Biochemist: The target is 6-O-methylguanine DNA methyltransferase from Prosthecochloris sp. GSB1: MSPPPGTFHEKVYDLVRIIPRGKVSTYGIIAERLSLRSAARMVGWALNRADLSSVPAHRVVNRNGELTGKMHFSGKETMRNMLEAEGIAFRPDGTVDLDRHLFLFD

The starting antibody Fv is: VH: EVQLQESGAELVRPGTSVKMSCKAAGYLFRGDESGWVKQRPGHGLEWIGDIIPRTGKTNYNEKFKGKATLTADTSSSTAYMQLSSLTSEDSALYYCAREIDDEDDLTAYWGQGTLVTVSA VL: DIVMTQSPASLSASVGETVTITCRASENIPFLLTWYQQKQGKSPQLLVYNADNLAEGVPSRFSGSGSGTQFSLKINSLQPEDFGSYYCQHDSIYTVTFGTGTKLEIK

The two are predicted to dock like this:
Amino acid sequence: MSPPPGTFHEKVYDLVRIIPRGKVSTYGIIAERLSLRSAARMVGWALNRADLSSVPAHRVVNRNGELTGKMHFSGKETMRNMLEAEGIAFRPDGTVDLDRHLFLFD
Amino acid sequence: EVQLQESGAELVRPGTSVKMSCKAAGYLFRGDESGWVKQRPGHGLEWIGDIIPRTGKTNYNEKFKGKATLTADTSSSTAYMQLSSLTSEDSALYYCAREIDDEDDLTAYWGQGTLVTVSA
Amino acid sequence: DIVMTQSPASLSASVGETVTITCRASENIPFLLTWYQQKQGKSPQLLVYNADNLAEGVPSRFSGSGSGTQFSLKINSLQPEDFGSYYCQHDSIYTVTFGTGTKLEIK
């Protein structure tokens, strides 16, 4: 169920929809762009409730490139598999290579 | 490891202004907002406002609009608060604080506090 | 604006007792409730975030719970180092509100 237009949640979803295939952004970058407060936890909360068919929530990772949101997908490997299908490179520790794939909304 | 170092105690007269600082010392200035908190004896903790250093965006508690002005200098990793038109009600301990959060995590750092005494 | 009211305002307890401090919000709030401990003469220290997550290094005798308008901090087997003041905090995308505070004194 989508929240009303203009809400914090819907603003988060609109920004996440802008992230191109093959790129990721972070909870903190999205929070900073939408809020005067650092609210990465609130972005995570909004994405936990996102309609995954219309919001590419798999393209949002934490500041270290970790897939901390993966538990909201239909399997523990689903988020990683979706990113790999888009050409996202992973470091040996399982984090996204942010030097190659980070999207800043500029 | 992040440490917040606040400027020293201030003894000031009513009607003047004071500007205090909060420097992220040691290592990483993570770029998250710098918040400011007032504590008077018997009154607990009161949020004044915060600033995002990278953008300069501020958000104030309505009670402190016109009283407090927040600025930041990212090159020196320092946040500032100026209090204007000082009265005895402004005598307090003022903390700077930073929250660094992520999707499932929170870390908080606090300075040691700046004591402001407004005396006739 | 949201008002955060803590109870009790002060509390005396013996070492080894279990105590509970409550925080009531004037409206429903999401899980974004934080607990701070402030020992006399020191800066506040993070204890619990997101209502029930312990901050790094916090002993397991502390626990947080609650949702909506009612939140609690529980301290099992109270230790001498636990005395001080406790504050809840609600952090919204626009404002920060601290609770009224609870002073915990060890008998």

Where do they meet?

Structural biologist: Around the target's Arg37, Arg41 and Arg63, which face acidic antibody residues, and its hydrophobic Phe8, Met42 and Trp45. Every structure and binding outcome here is computed, not measured. Numbering is sequential along each chain, and residues without VH or VL belong to the target.

Biochemist: Does VH K57A/VL I93L leave binding intact?

Structural biologist: Yes, predicted binding is essentially untouched. Neither residue at VH 57 makes steady contact. VL Leu93 keeps isoleucine's packing against Phe8 and Met42, adding Leu36 and a backbone hydrogen bond with Arg37, but VL Pro30 leaves Trp45. The template stays.

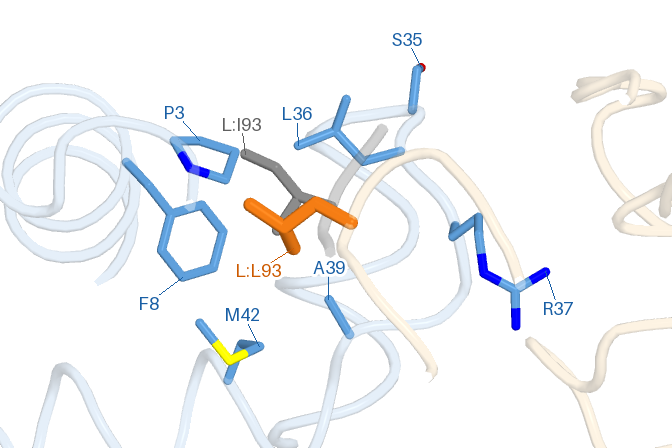
VL I93L near Phe8, Leu36 and Met42, with the old side chain gray, the new orange and target residues blue. The close-ups each come from a single predicted structure, whose polar contacts are dashed; the text goes by what most predictions agree on, which may be fewer bonds.

Biochemist: How would you describe the impact of VH R30M/D32Y?

Structural biologist: Strongly negative, the prediction says. VH Arg30 sat near the like-charged Arg63, and VH Asp32 had no steady partner. The candidate cannot be placed reliably, so contacts offer no explanation.

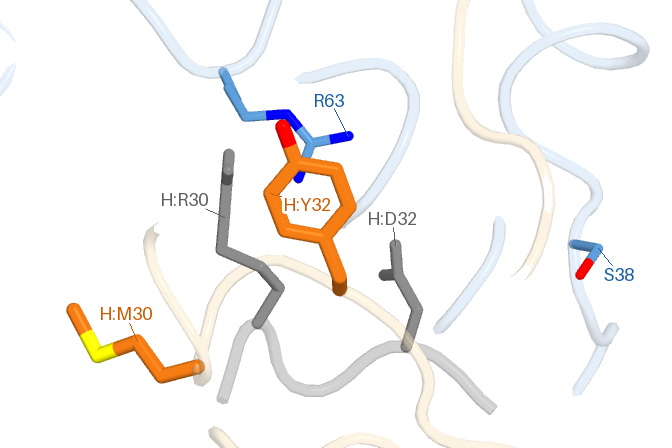
VH R30M/D32Y with Ser38 and Arg63.

Biochemist: What does VH R30Y/VL I93L do to recognition?

Structural biologist: Predicted recognition improves, and this becomes the template. VH Tyr30 replaces a charge near Arg63 with a ring resting against Ile29 and Leu104. VL Leu93 retains Phe8 and Met42. Since the earlier leucine candidate was neutral, I suspect the tyrosine's new packing, though it isn't tested alone.

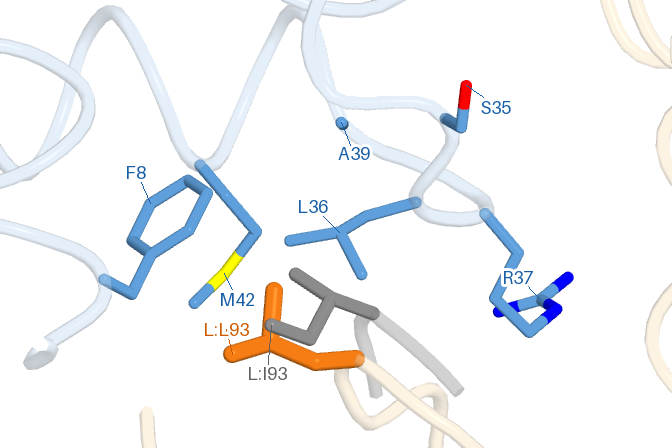
VL I93L beside Phe8 and Met42.

Biochemist: Say whether VH E103A/VL V96S raises binding.

Structural biologist: It doesn't; predicted binding is flat, so neither is kept. VH Ala103 still touches Tyr27 but loses glutamate's packing and hydrogen bond with Thr68. VL Ser96 only grazes Arg37, where valine packed. VH Glu99 loses its Arg37 salt bridge, while VH Asn59 settles against that arginine, perhaps compensating.

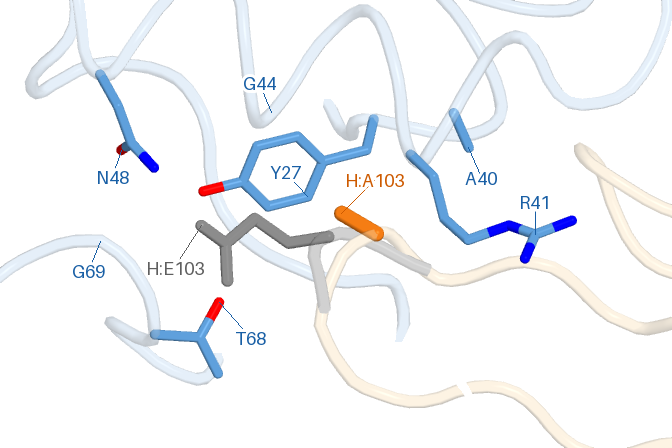
VH E103A near Tyr27 and Thr68.

Biochemist: Describe the change in affinity from VH D101F/VL L93F.

Structural biologist: Predicted affinity falls. VH Asp101 formed a salt bridge with Arg41 and hydrogen-bonded to its backbone; phenylalanine still lies against Ala40 and Arg41 but can do neither. VL Phe93 adds Pro3 and Leu36 contacts, which apparently don't make up the loss.

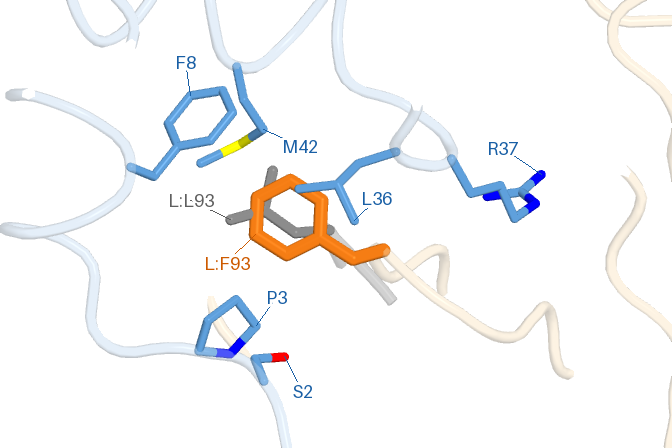
VL L93F among Pro3, Phe8, Leu36 and Met42.

Biochemist: Does VH N59D/E103L leave binding intact?

Structural biologist: No, it severely impairs predicted binding. VH Asp59 packs against Arg37, which asparagine only brushed, but forms no salt bridge. VH Leu103 keeps Tyr27 and Thr68 and adds Gly44, losing the Thr68 hydrogen bond. The alanine candidate tolerated that loss, so the contacts don't readily explain this drop.

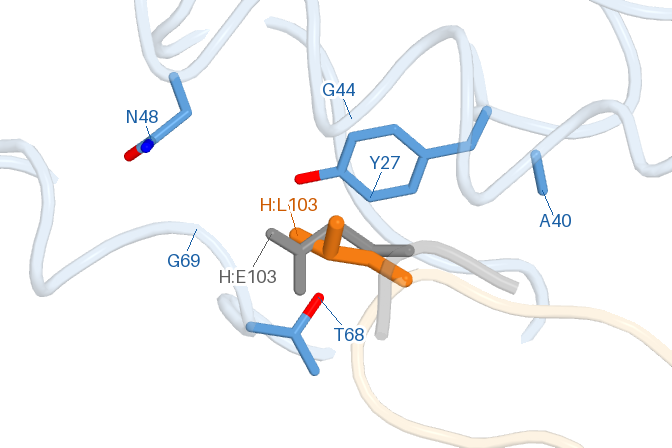
VH E103L near Tyr27, Gly44 and Thr68.

Biochemist: And the impact of VH G31K/L106I?

Structural biologist: Negative, by prediction. VH Lys31, like the glycine, hardly reaches Glu32, so the opposite charges never pair. VH Ile106 gives up most of leucine's contact with Arg41, possibly because it branches closer to the backbone.

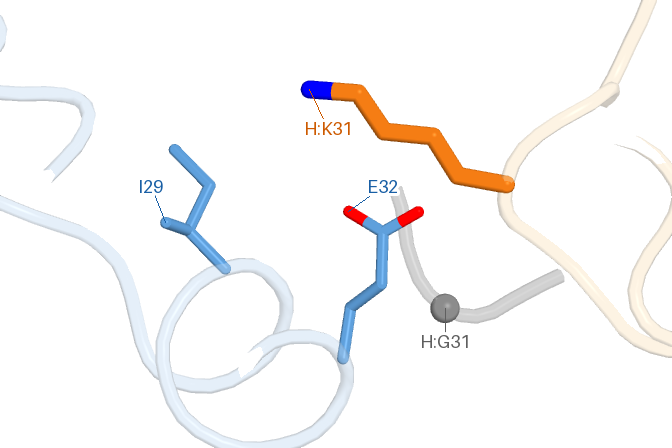
VH G31K near Ile29 and Glu32, with the old binder laid onto the new pose.

Biochemist: Help me understand how VH D50W/D101L affects recognition.

Structural biologist: Predicted recognition suffers badly, and no dependable pose emerges. VH Asp50 paired with Arg37 and VH Asp101 with Arg41. Hydrophobic replacements plausibly leave both arginines short of charged partners.

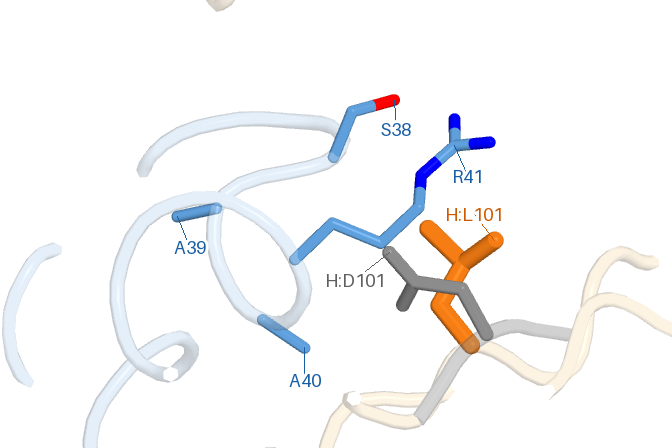
VH D101L near Ala40 and Arg41.

Biochemist: Does VH D101P/VL D91G raise binding?

Structural biologist: It doesn't; it lowers predicted binding. VH Pro101 keeps Ala40 and a backbone hydrogen bond to Arg63, but loses Arg41. VL Asp91 formed salt bridges with Arg37 and Arg41, whereas glycine just skims Arg37. Either lost carboxylate could be responsible.

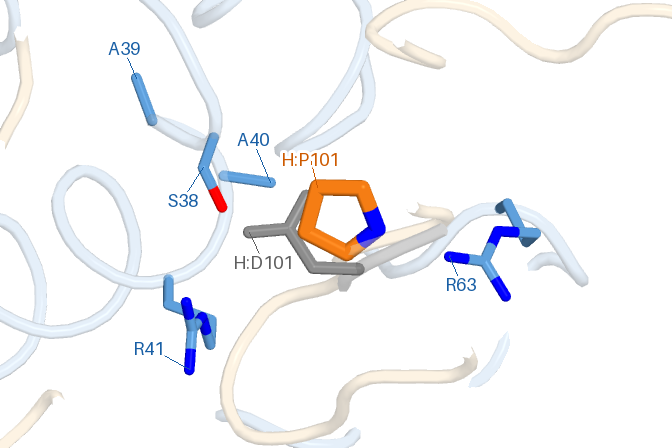
VH D101P with Ala40, Arg41 and Arg63.

Biochemist: How does affinity change with VH D101Y/VL S92Q?

Structural biologist: Predicted affinity falls sharply, leaving no trustworthy pose. Tyrosine removes the VH Asp101 charge facing Arg41. VL Ser92 bonded to Arg37 through its backbone, which glutamine could in principle preserve, but its role is unresolved.

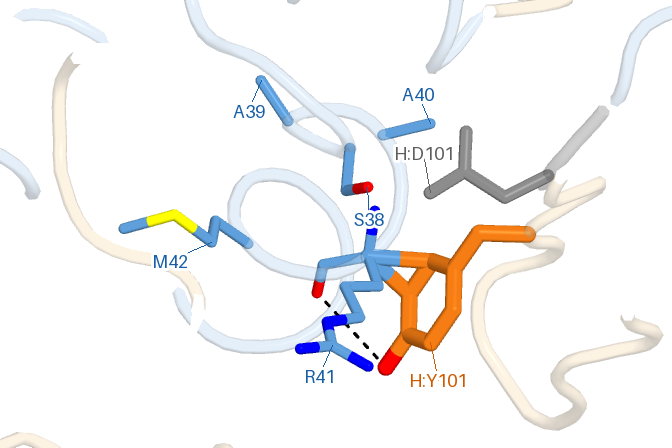
VH D101Y near Ser38, Ala40 and Arg41.

Biochemist: Is binding intact after VH D101F/VL Y94R?

Structural biologist: No, predicted binding is greatly impaired. VH Phe101 contacts Ser38, Ala40 and Arg41, again without aspartate's polar bonds to Arg41. VL Tyr94 lightly touched Leu36 and Arg37; arginine there brings positive charge near Arg37, which may compound the loss.

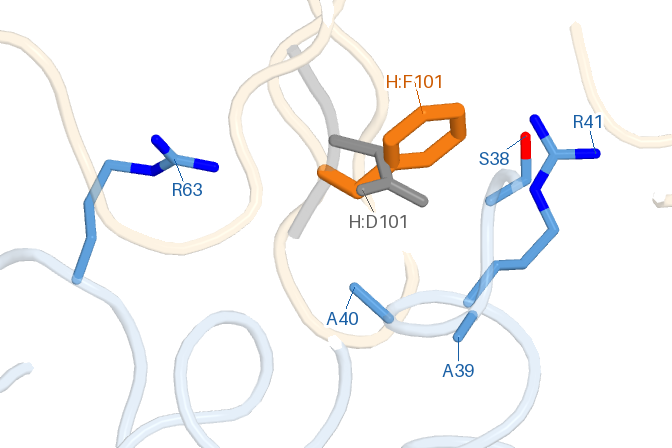
VH D101F beside Ser38, Ala40 and Arg41.

Biochemist: What is the impact of VH E99D/VL L32M?

Structural biologist: Very negative in the model. VH Glu99 had a salt bridge with Arg37 and a hydrogen bond to Ser38; the shorter aspartate holds neither. VL Met32 loses leucine's packing against Arg41 and Met42. Reach and shape seem to matter even when the chemistry is conserved.

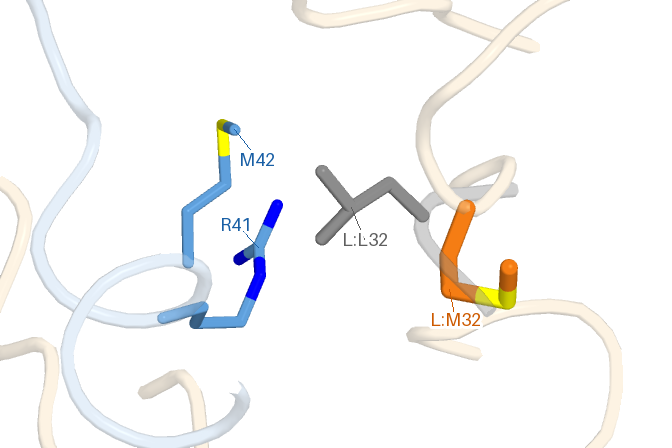
VL L32M with Arg41 and Met42.

Biochemist: How does VH I100L/D101Y affect recognition?

Structural biologist: Predicted recognition suffers heavily, with no credible pose. VH Ile100 had only marginal contact with Arg63, so I suspect the loss of VH Asp101's hold on Arg41, though the mutations aren't separated.

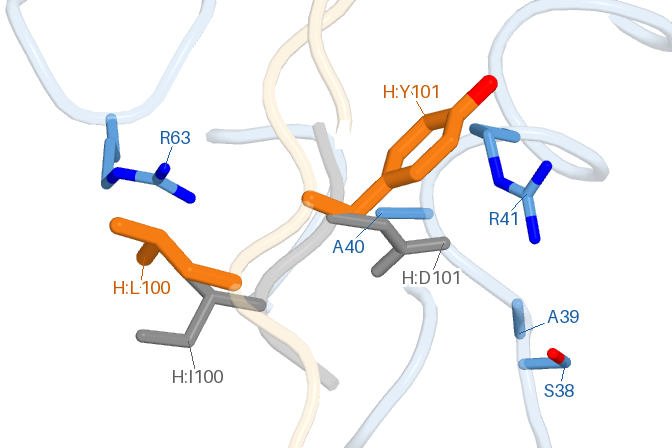
VH I100L/D101Y near Arg41 and Arg63, laid onto the earlier design's pose.

Biochemist: Say whether VH D102Q/VL Y94W raises binding.

Structural biologist: It doesn't; predicted binding drops steeply. VH Asp102 packed against Asn62 and Arg63, bonding to the arginine's charge and backbone. Neutral glutamine merely brushes them. VL Trp94 trades light contact with Leu36 and Arg37 for packing on Pro3, probably a poor return for that anchor.

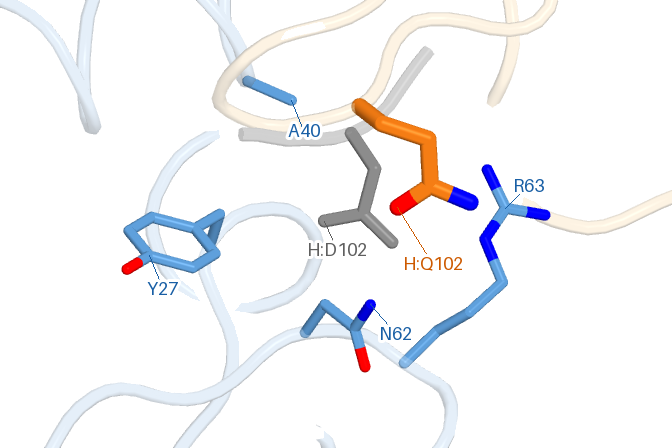
VH D102Q near Asn62 and Arg63.

Biochemist: Describe the change in affinity from VH D101E/VL V96S.

Structural biologist: Predicted affinity rises, making this the template. VH Glu101 keeps the Arg41 salt bridge and extends its hydrogen bonding along the backbone of Ala39, Ala40 and Arg41, though its bond to Arg63 goes. VL Ser96 loosens contact with Arg37, and the VH Glu99–Arg37 and VL Asp91–Arg41 salt bridges disappear. The serine also appeared in a neutral candidate, so glutamate's longer reach is the likelier cause, without being isolated.

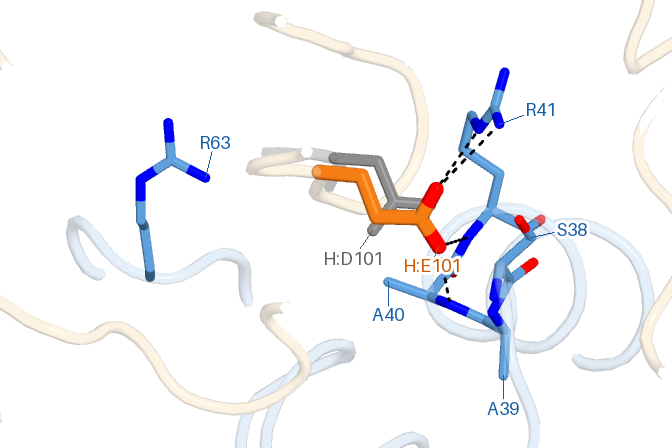
VH D101E beside Ala39, Ala40 and Arg41.

Biochemist: Which design is best overall?

Structural biologist: That one, carrying VH R30Y/D101E and VL I93L/V96S. It is predicted to bind far better than the start, with a moderately confident interface: VH: EVQLQESGAELVRPGTSVKMSCKAAGYLFYGDESGWVKQRPGHGLEWIGDIIPRTGKTNYNEKFKGKATLTADTSSSTAYMQLSSLTSEDSALYYCAREIEDEDDLTAYWGQGTLVTVSA VL: DIVMTQSPASLSASVGETVTITCRASENIPFLLTWYQQKQGKSPQLLVYNADNLAEGVPSRFSGSGSGTQFSLKINSLQPEDFGSYYCQHDSLYTSTFGTGTKLEIK

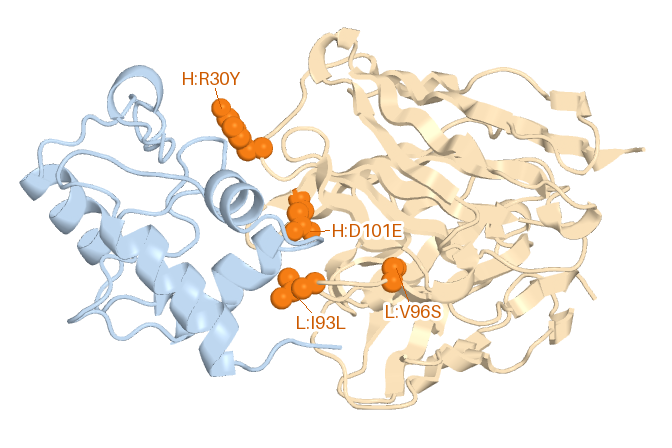
The final complex, target pale blue and binder pale orange, with side chains that differ from the start as orange spheres.

Biochemist: What does this target want from a binder?

Structural biologist: The predictions favor carboxylates facing its arginines: VH Glu33, VH Asp50 and VL Asp91 at Arg37, VH Glu101 at Arg41, and VH Asp102 at Arg63. VH Arg54 complements Glu32. Around them, they favor hydrophobic packing: VH Tyr30 against Ile29 and Leu104, VL Leu93 against Phe8 and Met42, and VL Phe31 and Leu32 against Arg41 and Met42. VH 57, VH 103 and VL 96 appear to tolerate small side chains.

Above all, they argue against hydrophobic residues or proline at VH 101, and suggest caution about neutralising VH Asp102 or combining VH E99D with VL L32M. Mutations came in pairs, so individual blame is inferred, but added packing never rescued predicted binding once the acid at VH 101 or 102 was gone.